Q: The target is a dienelactone hydrolase domain-containing protein from Agaricomycetes, possibly just one domain: MRKNIKHTWSGYCFGAPFVMDLCAAGSVVAGALAHPAFIDESHFEKLEGPLLLSCPEDDFTFPHAARRRAEDIMVSRKCTYYFQVFSGVKHGFAVRGDPDIETERWAKEESARGIKEWFDRFTA

The starting design is a 73-residue minibinder: DEERRRRYYDLQRRLAAAADDPEEVRRIAEEAAREFRRLSPSSSVEVTFLDNSVILSFPGDDIEFTVRYVDAN

Modelled complex:
Amino acid sequence: MRKNIKHTWSGYCFGAPFVMDLCAAGSVVAGALAHPAFIDESHFEKLEGPLLLSCPEDDFTFPHAARRRAEDIMVSRKCTYYFQVFSGVKHGFAVRGDPDIETERWAKEESARGIKEWFDRFTA
Amino acid sequence: DEERRRRYYDLQRRLAAAADDPEEVRRIAEEAAREFRRLSPSSSVEVTFLDNSVILSFPGDDIEFTVRYVDAN
């Protein structure tokens, strides 16, 4: 019975390597990351299953060059992915985005909506 | 700080071992929230249980773990 329970996981910041490891093991139906930290190319080289990445443009924990490498790896491996990059927001946007600042509110809400719809797509 | 990071790594290992077991994930999340609050009383830790989801959030560190379970049969 438990072996038939499907699950999806999202991980923000330091939650990212946990989600990537679950994806690599084939344990989840789909994964999602937001403003990820402590992940590297090896996580993407081992990626299995669908992954959404929800990233701020400016992120010291997963900077522009790392995003480009991650996309290159996923493209070459023909992974199923959805890569969001929000301009005008920084690390922490999905948790601490200020609802009184339009750009931050929109990115925070759109990130959450995208993750929900991603999981709905793979669990329908 | 380094101790907080070690606690997050420990939490990740516990969650990974139980990831497909909703009851155990709920137990781990509750225990983790109690531990973090006890050891860091000023820290913000939130646990939310929905019908098929568990959300464990550490807003002060921009960290969150969320699972959603779907009955396959």

Where do they meet?

A: The binder's third strand pairs with the target's strand from H7 to Y12, while its first helix covers target F14 and F18. Binder D62 and R68 form salt bridges with target R96 and D120, respectively. Every structure and binding outcome here comes from computation rather than experiment.

Q: What happens to binding in the Y8->Q + E64->W candidate?

A: It likely falls sharply. Binder Y8 rests against target F14, which glutamine only grazes. W64 keeps the backbone bond to target Y12 and adds contact with V95. Losing the aromatic partner for F14 may be the cost, though the paired replacements can't be separated.

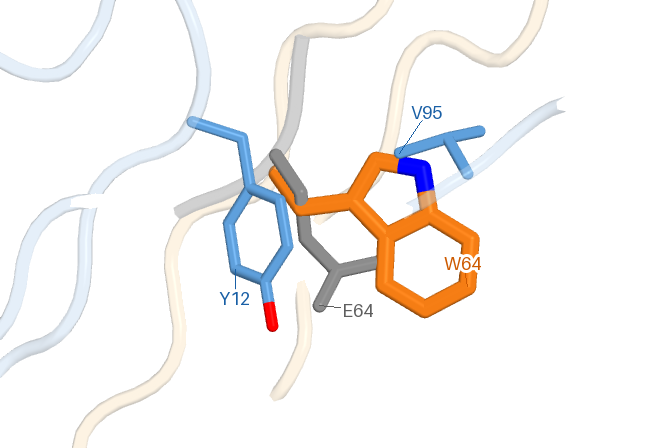
E64->W near target Y12 and V95, with the old side chain gray, the new one orange and target residues blue. Throughout, dashed lines are the polar contacts of just the one model drawn; the text counts only contacts that most of the models share.

Q: How is binding affected by D20->G + V67->A?

A: Positively, the predictions say, and this becomes the working design. In the binder's loop, D20 hardly reaches target R2 and H7, whereas G20 forms a backbone hydrogen bond with target I5. Glycine's flexibility may allow that approach. On the strand, A67 touches target W9 as valine does. Either replacement could contribute.

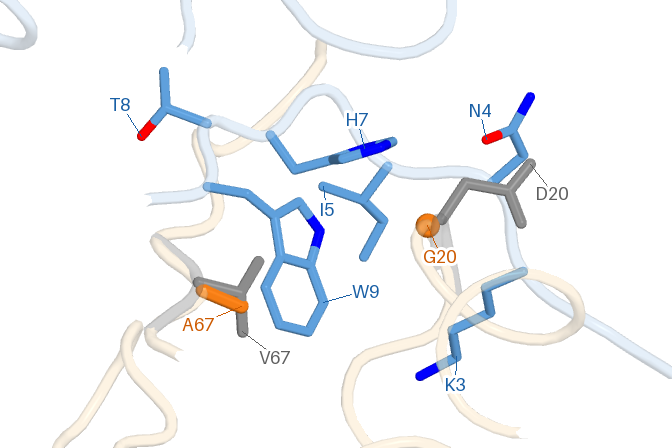
D20->G + V67->A beside target I5, H7 and W9.

Q: I'm deciding whether to order A16->V + T66->V. Does it bind better or worse than the working design?

A: Worse; predicted binding drops. Binder position 16 still touches target F18, and 66 keeps its backbone bond to target S10. Binder G60 and E64 even gain contacts, so the contacts don't explain the decline.

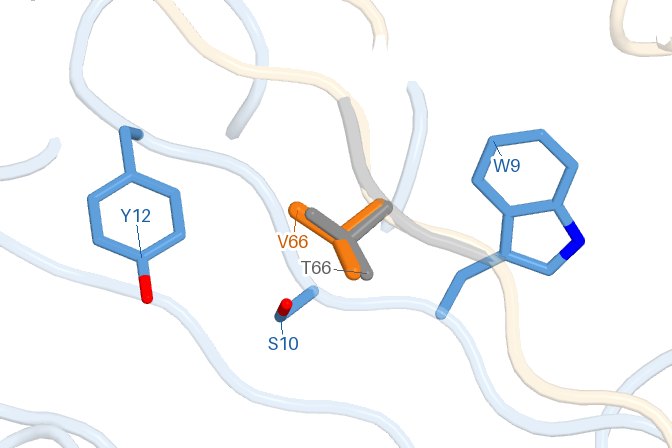
T66->V near target W9, S10 and Y12.

Q: Is the binder improved by V25->A + P59->V?

A: It appears not; predicted binding is far worse, with no reliable placement on the target. Binder V25, in the second helix, lies against target W9, and the backbone of loop residue P59 bonds to target R96. Alanine may cover the tryptophan poorly, and losing proline may loosen the loop.

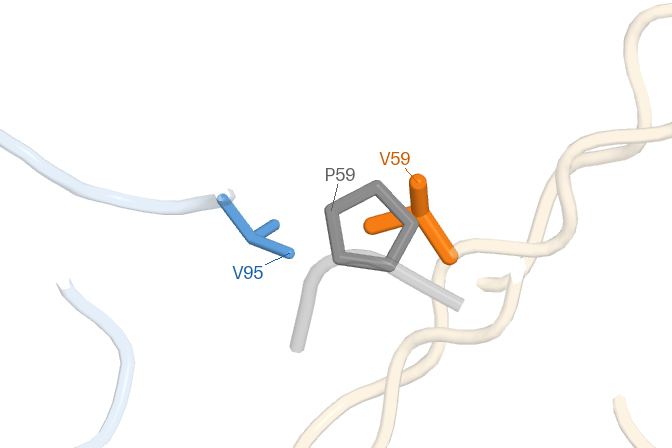
P59->V near target V95, laid onto the earlier pose.

Q: Is it correct to say that I63->P + R68->F outperforms the working design?

A: No, it is predicted to underperform badly, and its position is uncertain. Binder I63 sits against target C13 and F14, while R68 bonds to the T8 backbone and pairs with D120. Proline could distort the binder's strand, and phenylalanine cannot form a salt bridge.

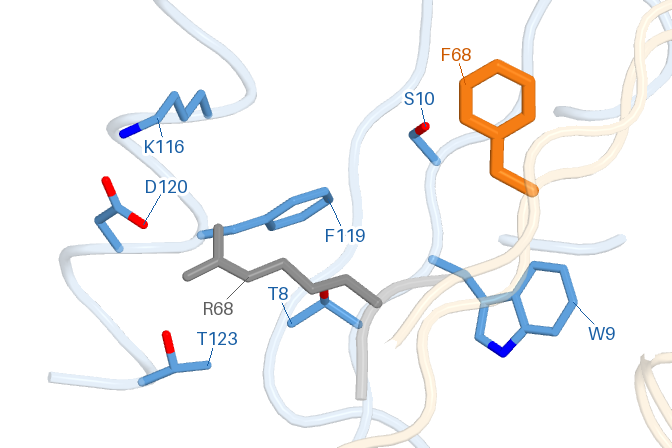
R68->F near target T8, F119 and D120, laid onto the earlier pose.

Q: What happens to binding with P59->S + E64->Y?

A: It likely goes far down, and no dependable complex emerges. In the working design, these binder positions use their backbones to bond with target R96 and Y12, and E64 also leans on Y12. Serine might relax the loop, or tyrosine might crowd its neighbours.

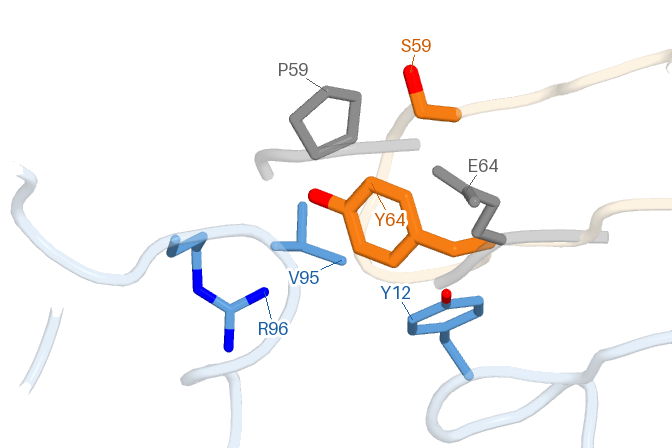
P59->S + E64->Y near target Y12, V95 and R96.

Q: How does Q12->S + D21->F affect binding?

A: Negatively, by prediction. Binder Q12 reaches from the first helix to bond with the target's F14 backbone and lie against F14 and F18. The shorter serine only skims them. Binder position 21 trades contact with target K3 for R2, losing a negative charge beside those basic residues. Either loss could matter.

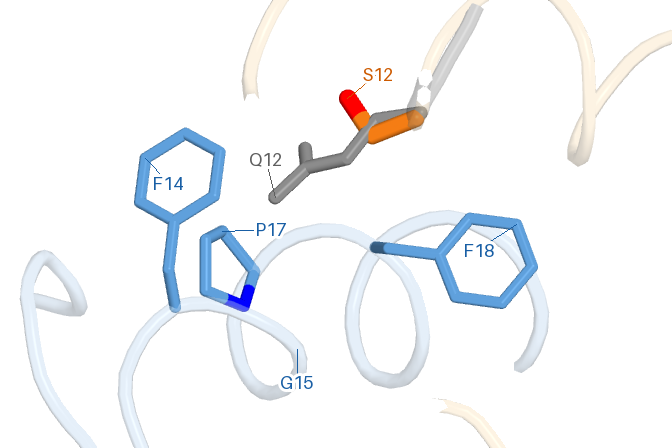
Q12->S near target F14, P17 and F18.

Q: If I order A17->H + R68->G, should I expect better or worse binding?

A: Far worse is expected, with no trustworthy docking. Binder A17 uses its backbone to bond with target R2, so histidine's effect is unclear. Glycine at 68 removes the charge facing target D120 and may make the binder's strand too flexible.

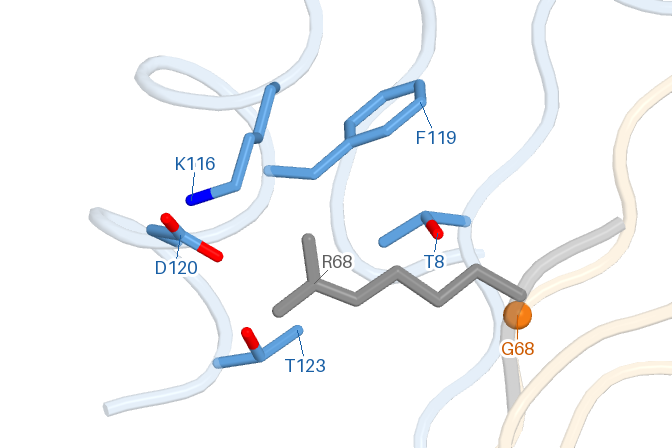
R68->G near target T8, K116 and D120.

Q: Does L15->I + A16->L improve the binder?

A: It appears not; computed binding worsens greatly, and the fit is unresolved. Both original residues touch target F18 from the binder's first helix. The replacements are also hydrophobic, so shape may be the issue: isoleucine branches nearer the backbone, and leucine needs more room than alanine.

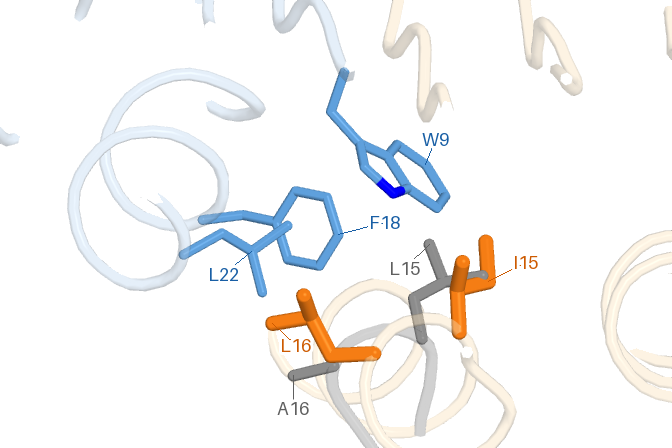
L15->I + A16->L near target W9, F18 and L22, laid onto the earlier pose.

Q: Would it be correct to say A67->G + Y69->H beats the working design?

A: No, it trails far behind in the predictions, without a credible bound arrangement. Binder A67 touches target W9, and Y69 covers I5 and H7. Glycine removes the remaining methyl group and histidine offers a smaller, more polar ring, which may weaken packing along the paired strands.

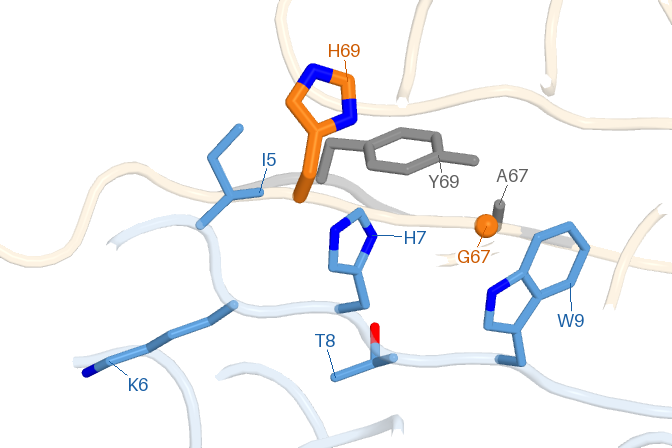
A67->G + Y69->H near target I5, H7 and W9.

Q: What happens to binding with Q12->Y + T66->A?

A: It likely stays put, so the working design stands. Binder Y12 gives up glutamine's bond to the target's F14 backbone, but keeps touching F14 and F18, reaches P17 and hydrogen-bonds to target D21. Binder A66 retains the backbone bond to target S10, which needs no particular side chain. Gains and losses may cancel.

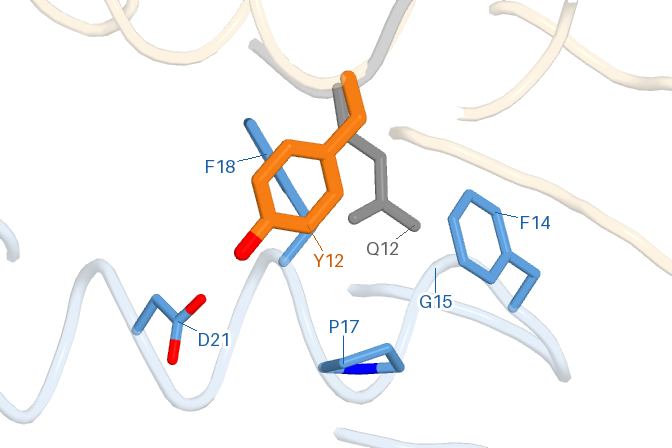
Q12->Y near target F14, P17, F18 and D21.

Q: How is binding affected by L15->I + G20->A?

A: Very negatively, according to the modelling. Binder I15 has no consistent target contact, where leucine touches F18. Binder A20 loses the backbone bond to target I5 and only brushes K3 and I5. That fits a loop that favors glycine, although I15 also appears in an earlier poor candidate.

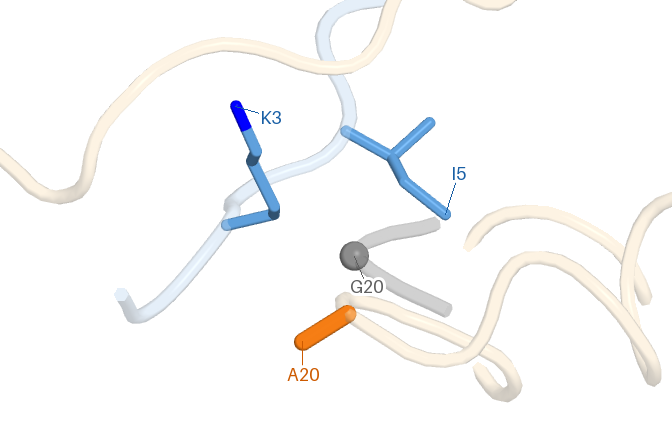
G20->A near target K3 and I5, with the old binder laid onto the new pose.

Q: I'm considering ordering P59->L + A67->S. Does it bind better or worse?

A: Much worse, by prediction, and it finds no convincing position. Binder P59 borders target R96, and A67 meets W9. Serine brings a polar group to that hydrophobic contact. Valine, serine and leucine at 59 all accompany steep drops, suggesting proline's rigidity matters, though none is tested alone.

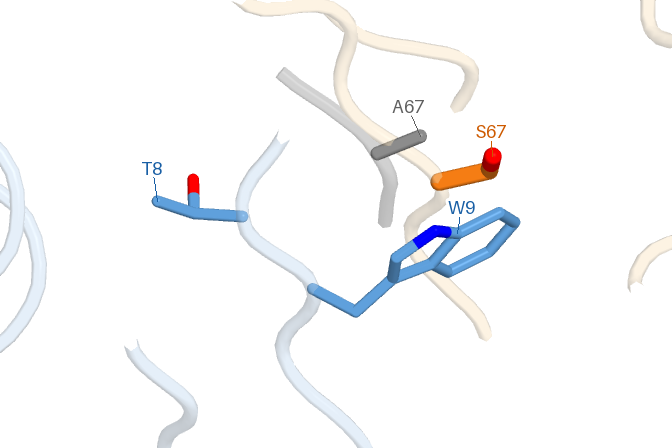
A67->S near target T8 and W9, laid onto the earlier pose.

Q: Is the binder improved by F65->V + Y69->F?

A: It appears not; modelled binding falls steeply. On the binder's strand, F65 lies against target G15 and F18, but valine reaches only F18. Binder F69 keeps tyrosine's contacts with target I5 and H7. The visible loss suggests a large ring suits the space beside G15, though the missing hydroxyl at 69 could also count.

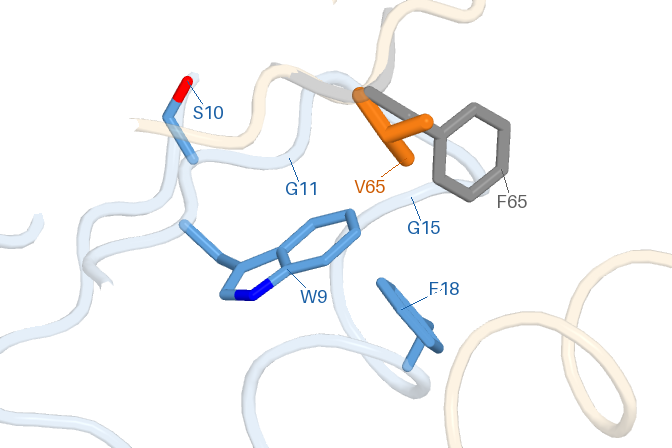
F65->V near target W9, G15 and F18.

Q: Is it correct that Q12->Y + I63->T outperforms the working design?

A: No, predicted performance is on par, and neither replacement is kept. Binder Y12 adds contact with target P17, this time keeping the bond to the F14 backbone. Binder T63 gives up target C13, still touches F14 and also bonds to its backbone. The extra contacts bring no clear advantage.

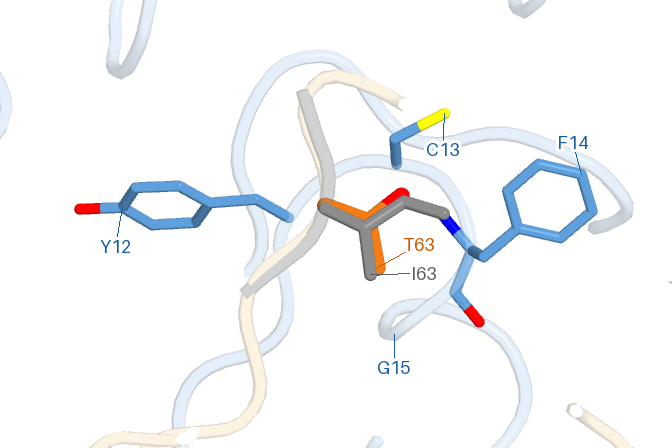
I63->T near target C13, F14 and G15.

Q: What happens to binding with A16->R + I63->T?

A: It likely goes up, making this the working design. Binder R16 keeps alanine's contact with target F18 and adds a salt bridge to target D21. Binder T63 again trades C13 contact for a bond to the target's F14 backbone, and binder Q12 gains one to the F18 backbone. Since T63 brings no net gain alongside Y12, arginine plausibly helps, its long chain lying on the ring while its tip reaches the acid. No candidate isolates it.

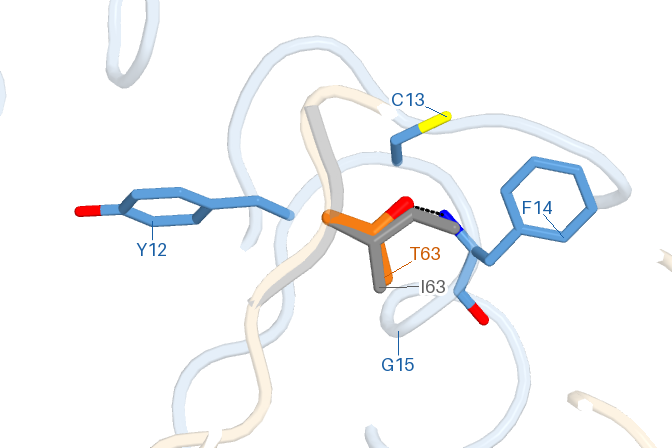
I63->T beside target Y12, C13 and F14.

Q: How does Y8->R + R68->K affect binding?

A: It is predicted to suffer greatly. Binder R8 still touches target F14, and K68 keeps both the T8 backbone bond and the D120 salt bridge. However, binder R5 loses target F14 and F38, and Q12 loses its bond to F18. Tyrosine at 8 may help seat the first helix, which would fit the drop with glutamine there too.

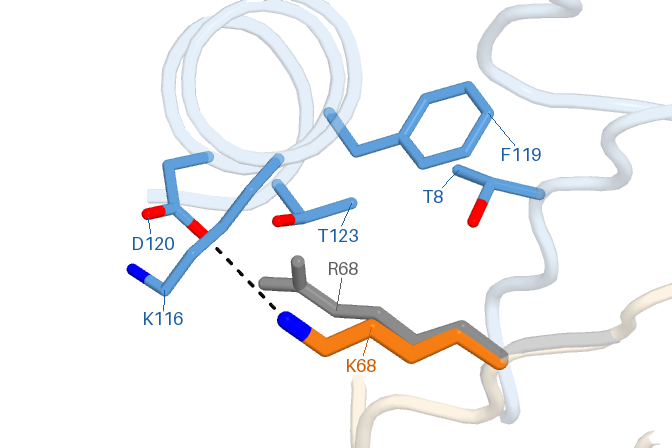
R68->K near target T8, F119 and D120.

Q: Would ordering A18->D + D62->E get me better or worse binding?

A: Far worse, the predictions say, with the complex left in doubt. Binder A18 scarcely meets target R2, while loop residue D62 nestles against H91, G92 and R96, forming a salt bridge with the last. Glutamate keeps the charge but may be too long, and aspartate at 18 could destabilize the binder's helix.

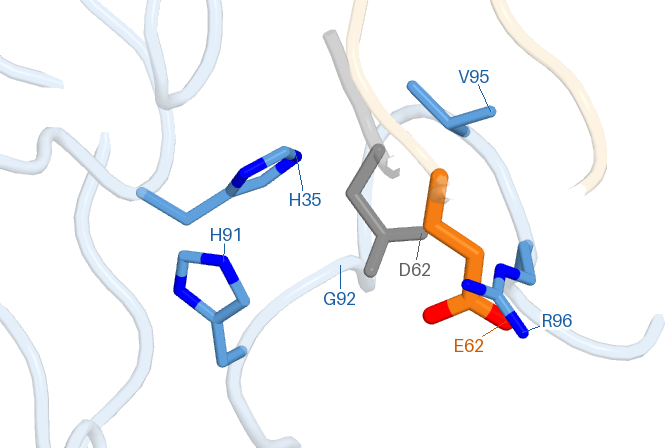
D62->E near target H91, G92 and R96, laid onto the earlier pose.

Q: Which design is best overall?

A: The one carrying A16->R + D20->G + I63->T + V67->A, predicted to bind far better than the start, with a confidently modelled interface: DEERRRRYYDLQRRLRAAAGDPEEVRRIAEEAAREFRRLSPSSSVEVTFLDNSVILSFPGDDTEFTARYVDAN

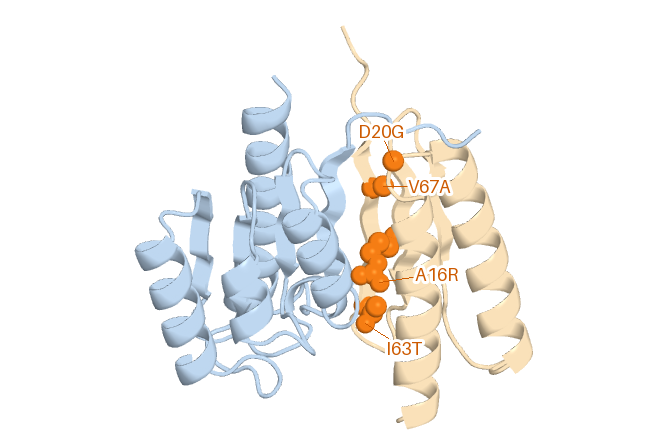
The final complex, with the target pale blue, the binder pale orange and side chains that differ from the start as orange spheres.

Q: What does this target want from a binder?

A: The predictions favor a strand whose backbone pairs with target K6, T8, S10 and Y12, plus a glycine loop at binder 20 that reaches target I5. They favor hydrophobic cover: binder Y8 on F14, L15 and F65 on F18, V25 and a small A67 on W9, and Y69 on I5 and H7. Binder Q12 and T63 supply polar groups to the target backbone around F14. Binder R16, D62 and R68 offer opposite charges to target D21, R96 and D120, respectively.

Because replacements come in pairs, individual preferences remain inferences. The predictions disfavor losing the rings at binder 8 and 65, replacing P59 or R68, isoleucine at 15, and glycine or proline within the pairing strand. Even candidates that preserve charge or hydrophobicity can fare much worse, so side-chain length and shape appear to matter too.